# A nanobody against an anti-sigma factor antagonist

A cysteine in a loop marked out this largely helical site on an anti-sigma factor antagonist, where aliphatic side chains lay among serines and arginines. All structures and outcomes below were computed with a structural model, and none was verified by measurement.

Target sequence: MSLTVHTEQRGDVVVVSVAGELDMATAPQLQDQITDLLDKGRNRLVFDLAEVSFCDSTGLSVFVRAKNSCDEAGGVVRLAAPQRGVLRILEVSGLVEVLHTYPTVEQAVAGDPTPASS

Starting nanobody: EVQLVESGGGLVQPGGSLTLSCAASGFTSDVFLTAWYRQAPGKKRELVAGILEDQGILYMDSVKGRFTISRDNAKNSVYLQMNSLRAEDTAVYYCAAKISYSEYQYYWGQGTLVTVSS

This is the structural model for those sequences.
């Protein structure tokens, strides 16, 4: 029932590690953390989902909103290491491609930079 | 008896515009995702644009900036405004809805053909 969020800078991305269940009760906590990162100019985010045991539509909307905000700022959002259940939802909805989902955090961190090269 | 009825498809020149409509009826539960998918000959069906239950809006990268998804709750309708159409946008477009309490249940319309050709 609780959610734990940790952040770690890895090069030009911030890895946001999420643990627990991501739903209507916990999503505001993650949203607040993302808003803080954006306010500080951190718009290149990797969400580590290895410890996320449940994610519903409210949880997925947090990632969609983060993607839209980061894209507008010239950044990127990537998802990493979703558990089987979360990955299945992303796959059947087609969100796995739109949210740029990777099997591991290492792959997500190493992923391509934003298409808008400087 | 859930129904999704698409309309608005047709033949259009490159650079042109079309508006697709999807009228929804018969739903008795909250809808998790309402989306437009498309399938071109010989290709997999792909998510084009979608609206999550809590107003998260997403687009595939190739249509971002050219297509706009919107919803009219009073009419139980979802629209896809397609601008700056290209030959590669030619496909059968499907309206789909996924029920939030049933992660494995999609409802699909019959599809509407969009052909972009001179």

Numbering runs sequentially along each chain, without an antibody scheme. Residues belong to the binder unless marked as the target's. Each step edited the parent sequence, meaning the best design up to that point.

## Step 1: F32V and L52I

F32 in CDR1 rested against target S57 and L60, and L52 in CDR2 against target L60 and S61. The predicted call on F32V with L52I was reduced binding. The variant had no reliable placement on the target. Both new side chains branch near the backbone and may have covered target L60 less well.

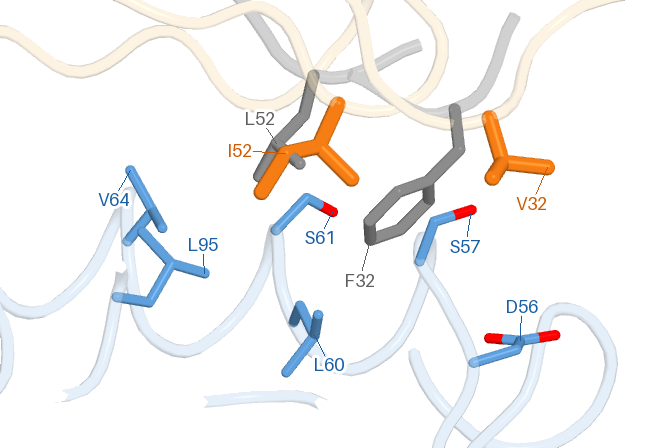
L52I and F32V near target S57, L60 and S61, with old side chains in gray, new ones in orange and target residues in blue. Only one of the repeated predictions is pictured each time, with dashes for its possible hydrogen bonds; a bond that most other predictions lack is treated as absent in the text.

## Step 2: Y106K

Y106 in CDR3 lay against target V92 and hydrogen-bonded to its backbone. On the matter of Y106K, predicted binding suffered. The complex was too uncertain to show what the lysine did, but this parent may have depended on the ring's packing.

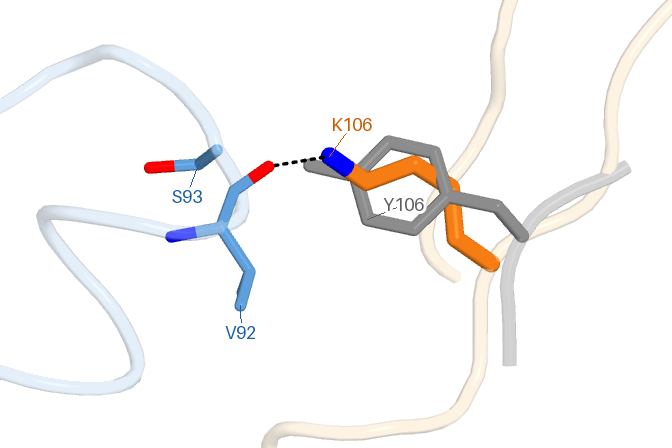
Y106K beside target V92 and S93.

## Step 3: L52E, I57L and L58K

In CDR2, L52 touched target L60 and S61, the I57 backbone hydrogen-bonded to target N68, and L58 sat on target V64, L95 and V98. Put simply, the three edits were expected to make the binder stick less tightly. No trustworthy binding mode emerged. Putting charges against nonpolar surfaces was the likely cost, since they must shed water there.

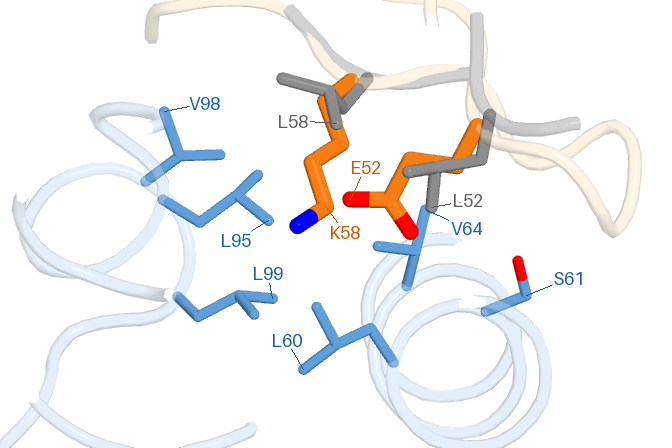
L52E and L58K laid onto the parent's pose, near target L60, V64, L95 and V98.

## Step 4: F32Y and Y104T

F32 contacted target S57 and L60, while Y104 in CDR3 leaned on target R88. Computed against the parent sequence, the pair came out negative for binding. With no dependable pose, the added hydroxyl at 32 could not be separated from the lost ring at 104.

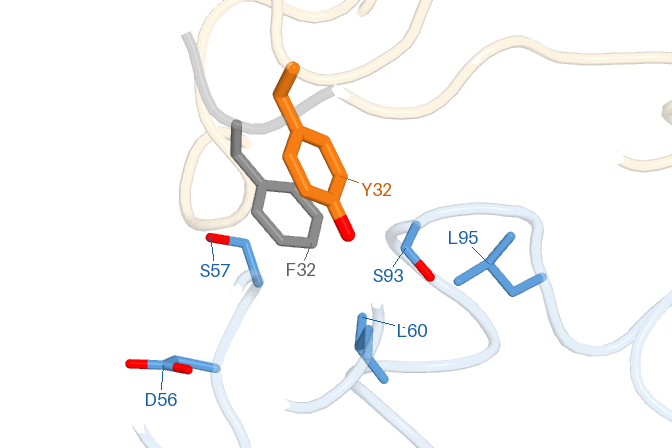
F32Y near target S57, L60 and S93.

## Step 5: L52F

L52, which lay on target L60 and S61, was now changed alone. L52F appeared detrimental to predicted binding. The variant could not be placed with confidence; the space there may suit leucine better than a broad, rigid ring.

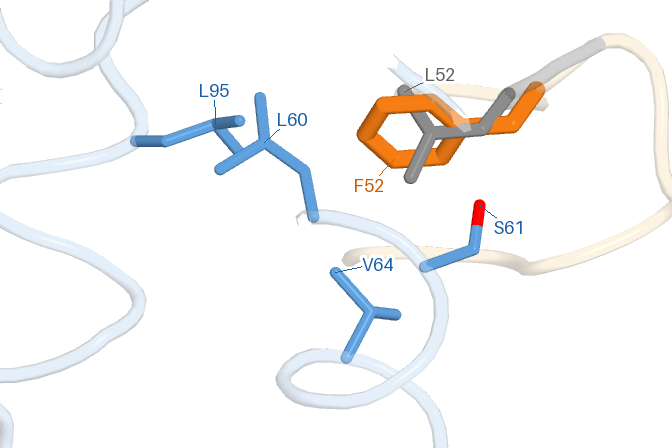
L52F laid onto the parent's pose, beside target L60, S61 and V64.

## Step 6: L58F and K98V

L58 occupied the hydrophobic patch of target V64, L95 and V98, and K98 in CDR3 only grazed target V92. Benchmarked against the parent sequence, the variant ranked far higher for predicted binding, and both edits were carried forward.

F58 covered the same patch, and the binder's new V98 still only brushed target V92. F32 gained target S93 and framework M60 gained target E97, while contacts from Y37, D61 and Y104 to target S93, K67 and R88, respectively, were lost. The ring may have filled the patch more fully, and removing a charge near target V92 may also have helped, but neither edit was tried alone.

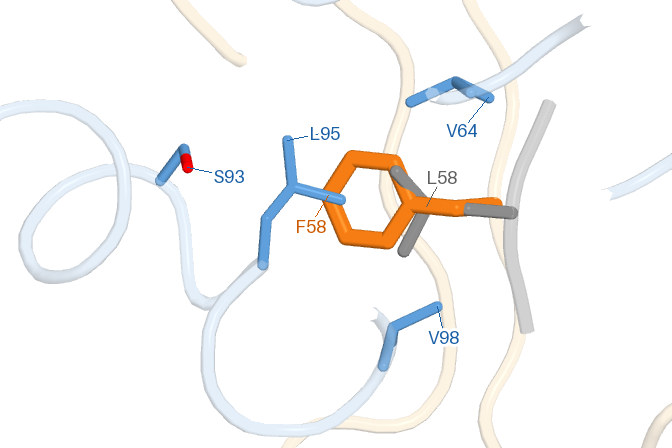
L58F among target V64, L95 and V98.

## Step 7: L33D, D54N and Y106S

L33 in CDR1 rested on target S93, D54 in CDR2 skimmed target S57, T58, S61 and R65, and Y106 held target V92. The predicted call was sharply reduced binding. No credible pose remained. Burying a carboxylate at 33 or shortening the hydrogen-bond donor at 106 could each have contributed.

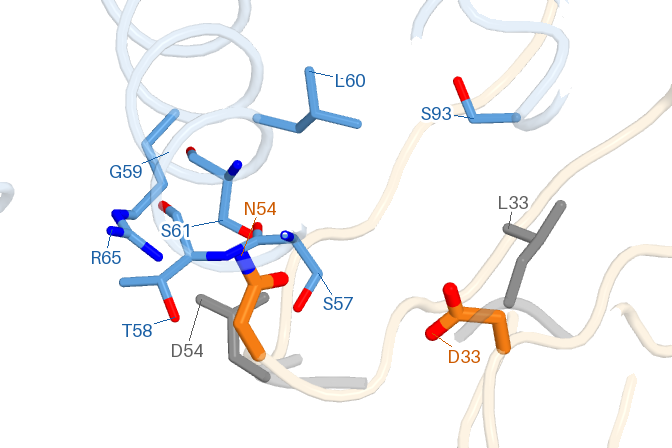
D54N and L33D laid onto the parent's pose, near target S57, S61, R65 and S93.

## Step 8: F32Y

F32 now touched target S57, L60, I89 and S93. As for F32Y alone, modelled binding suffered. The tyrosine kept the other contacts but lost target S93, although the D54 backbone gained a hydrogen bond to target R65. The added hydroxyl found no evident partner and may have been poorly accommodated.

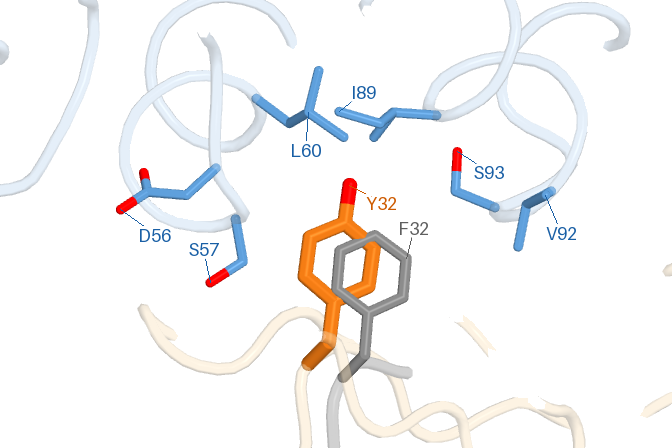
F32Y among target S57, L60, I89 and S93.

## Step 9: F32L, L33H and G56Q

F32 spanned target S57, L60, I89 and S93, L33 also met target S93, and the backbone of G56 in CDR2 hydrogen-bonded to target S61. In short, the edited binder was predicted to hold less tightly.

L32 scarcely reached target S57, whereas H33 added a hydrogen bond to the backbone of target S93 and Q56 lay along target R65. Y101 picked up target S57 and L60, and Y104 traded target I89 for R88. These mixed changes did not clearly explain the result.

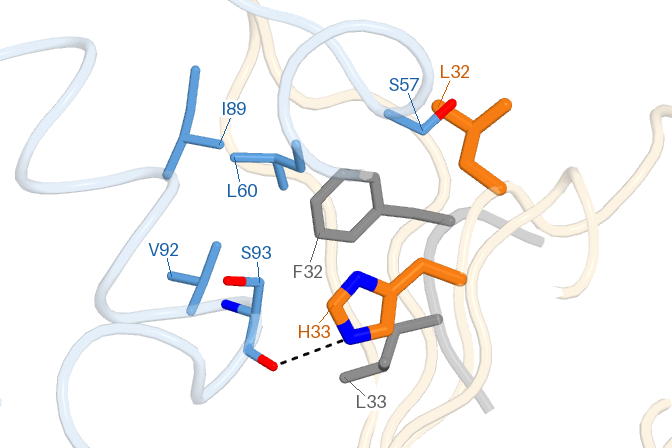
F32L and L33H near target S57, I89 and S93.

## Step 10: F32I, G56T and E103G

F32 and G56 began with the same contacts as in step 9, and E103 in CDR3 had no lasting partner on the target. Computed against the parent sequence, the outcome was positive for binding, and all three edits were kept.

T56 settled against target S61 and V64 and hydrogen-bonded to target R65, while Y104 regained target R88. I32 only grazed target S57, and G103 made no stable contact. Threonine's methyl and hydroxyl plausibly suited this mixed surface, though its share of the gain was not isolated.

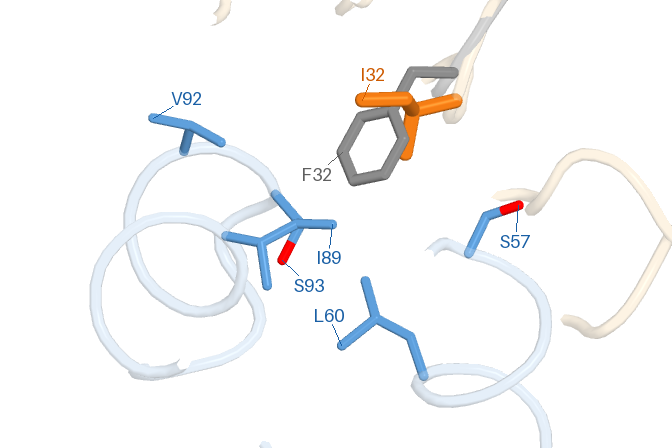
F32I near target S57, L60 and I89.

## Step 11: Y104W

Y104 lay across target R88, I89 and V92. In the prediction, Y104W appeared harmful to binding. The tryptophan kept target I89 but otherwise met target D56 and L60, and I32 closed on target S57. The larger ring probably did not fit where the tyrosine had lain.

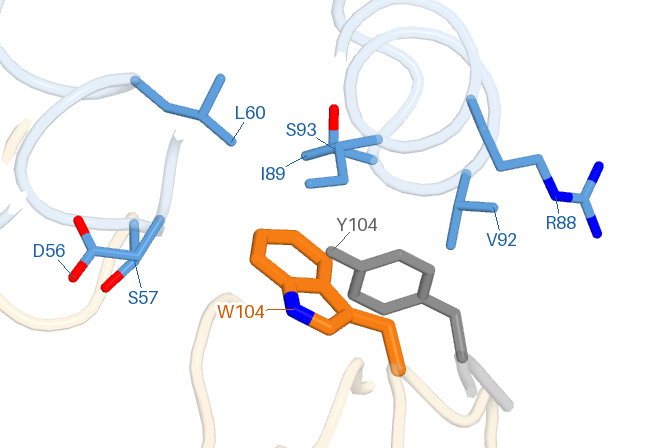
Y104W with target D56, L60, R88, I89 and V92.

## Step 12: L33F, F58I and Y59F

L33 contacted target S93, F58 covered target V64, L95 and V98, and Y59 in CDR2 just reached target V98. Set against the parent sequence, this variant ranked far lower for predicted binding.

I58 stayed on the patch and added target K67, but F33 hardly met target S93. Framework Y37 and L47 gained contacts, while T56, M60 and Y104 each lost one. This suggested an unfavorable shift of the whole interface, not traceable to one edit.

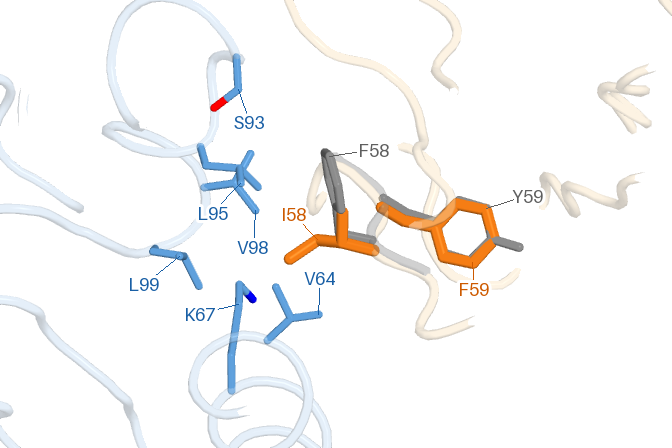
F58I and Y59F near target V64, K67, L95 and V98.

## Step 13: I32L, L52N and D54T

I32 brushed target S57, and L52 rested on target L60, S61 and V64. D54 hydrogen-bonded to target S61 and formed a salt bridge with target R65. The predicted call was greatly reduced binding. The pose became uncertain, perhaps because the edits removed both a nonpolar anchor and the charge facing the arginine.

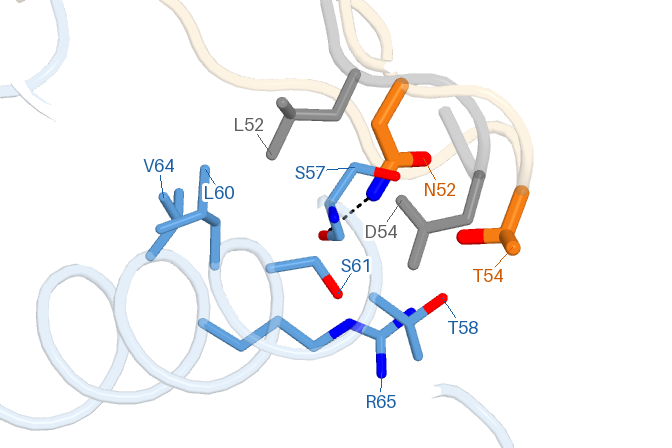
L52N and D54T near target L60, S61, V64 and R65.

## Step 14: T56I and Y106F

T56 touched target S61 and V64 and hydrogen-bonded to target R65, while Y106 lay on target V92 and bonded to its backbone. With this pair, predicted binding suffered badly. I56 and F106 preserved the packing, but both hydrogen bonds vanished with the hydroxyls. At least one of those bonds probably mattered a great deal.

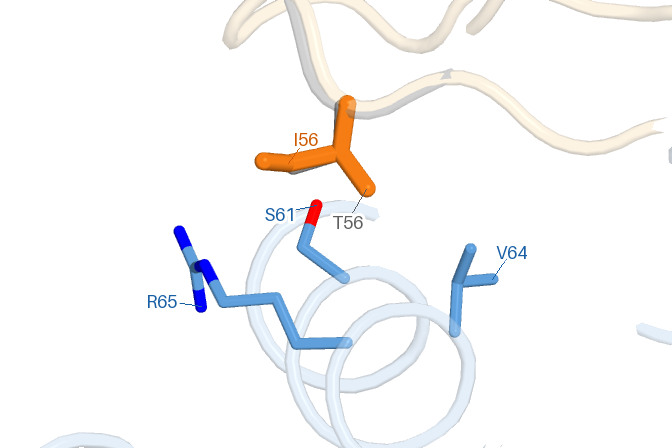
T56I beside target S61, V64 and R65.

## Step 15: Y104V

The Y104 ring covered target R88, I89 and V92. Put simply, Y104V was expected to loosen the binder's grip. The valine only skimmed target I89, and T56 slipped off target S61. Valine was likely too short, which together with step 11 suggested a need for the appropriate size and shape.

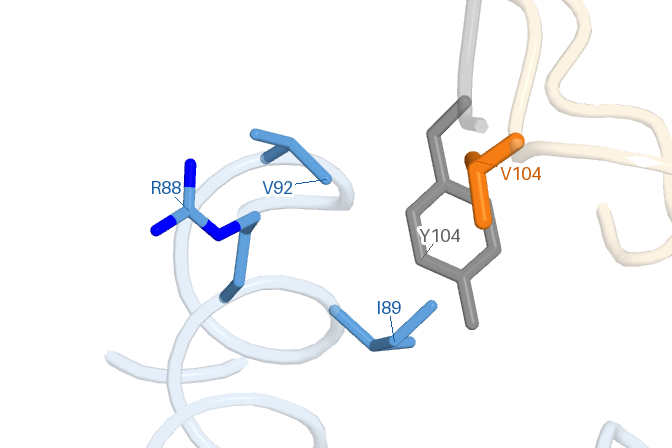
Y104V near target R88, I89 and V92.

## Step 16: Y106K

Y106 still rested on target V92 and hydrogen-bonded to its backbone. Computed against the current parent sequence, Y106K was positive for binding and was carried forward.

The lysine gave up the packing but kept a bond to that backbone, as an amine can with a carbonyl, and I32 moved against target S57. The same edit had lowered predicted binding in step 2, so the ring may have become dispensable only after the intervening edits supported the interface elsewhere.

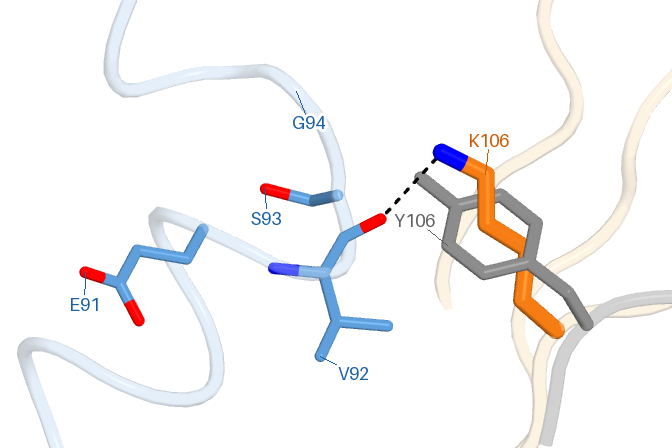
Y106K beside target E91, V92, S93 and G94.

## Step 17: E53N

E53 in CDR2 hydrogen-bonded to target S57. E53N appeared inconsequential for predicted binding and was not kept. The asparagine made no lasting contact, so the original bond was probably worth little, perhaps because water could replace it.

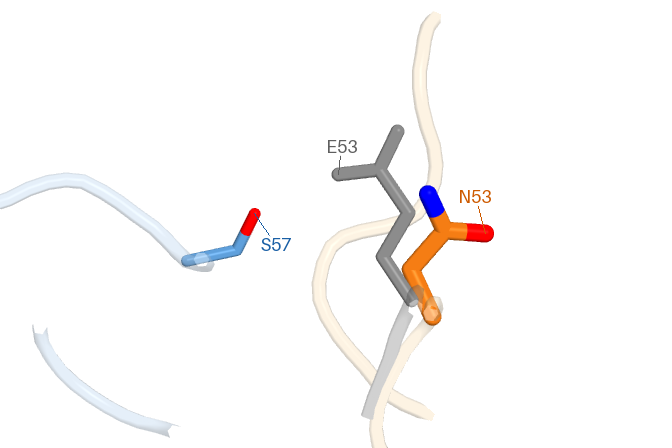
E53N beside target S57.

## Step 18: I32N, F58W and Y104L

I32 touched target S57 and I89, F58 sat on target V64, L95 and V98, and Y104 met target I89. Compared with the parent sequence, the variant ranked far lower for modelled binding.

W58 and L104 kept those partners and T56 gained a hydrogen bond to target S61, but N32 only grazed target S57. Lost nonpolar contact at 32 or crowding at 58 may have been responsible; the contacts alone did not account for so large a drop.

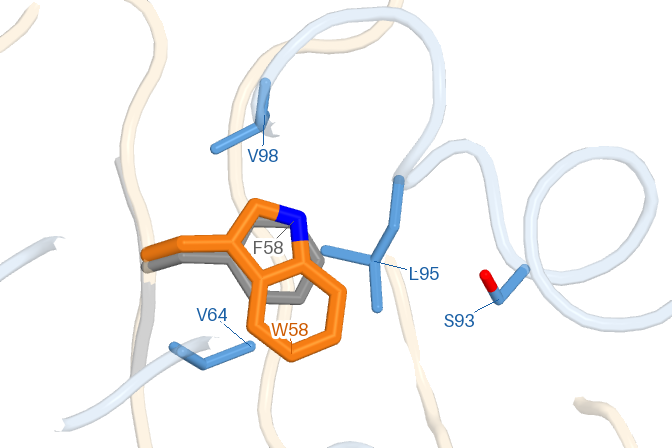
F58W among target V64, L95 and V98.

## Step 19: F58Y and Y104G

F58 again started on the hydrophobic patch, and Y104 on target I89. The predicted call was reduced binding.

Y58 held the patch and added a hydrogen bond to the backbone of target S93, while G104 merely skirted target R88 and V92. Y37 and Y101 gained contacts, but I32 lost target S57 and I57 lost its bond to target N68. Removing the ring at 104 may have outweighed any gains, though F58Y was never tested alone.

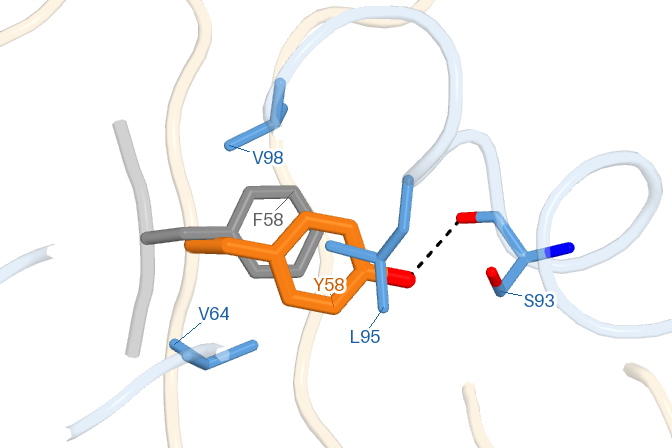
F58Y with target V64, S93, L95 and V98.

## The final design

The best design came from step 16 and carried F32I, G56T, L58F, K98V, E103G and Y106K. Its predicted binding was far better than that of the start, and its interface was modelled with confidence.

Final sequence: EVQLVESGGGLVQPGGSLTLSCAASGFTSDVILTAWYRQAPGKKRELVAGILEDQTIFYMDSVKGRFTISRDNAKNSVYLQMNSLRAEDTAVYYCAAVISYSGYQKYWGQGTLVTVSS

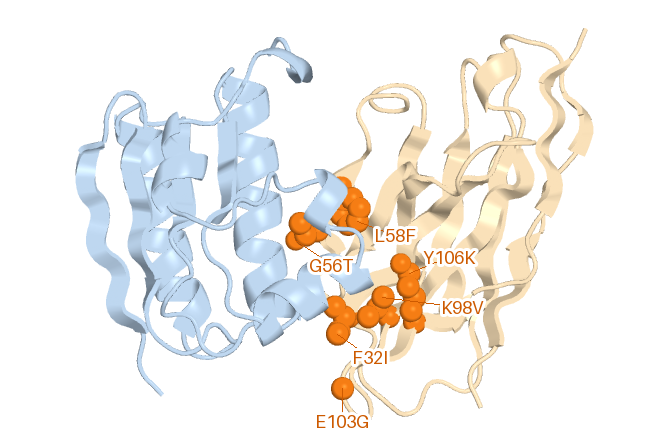
The whole final complex, with the target in pale blue, the binder in pale orange and side chains that differ from the start as orange spheres.

## What this target wants

The predictions favored a nonpolar core in CDR2, with phenylalanine at 58 on target V64, L95 and V98, and leucine at 52 on target L60. Beside it they favored polar partners for target S61 and R65, supplied by the carboxylate of D54 and the small hydroxyl-bearing T56. In CDR1, aliphatic I32 and L33 covered target S57, I89 and S93. In CDR3, the preference was for tyrosine at 104 against target I89, and for a long hydrogen-bond donor at 106 reaching the backbone of target V92. Lysine served there only after other edits were in place.

The predictions disfavored phenylalanine at 52, tyrosine at 32, and either tryptophan or valine at 104. Variants that put charged or strongly polar residues at 32, 33, 52 or 58, or removed the donors at 56 and 106 together, also fared worse, although that evidence came only from combined edits.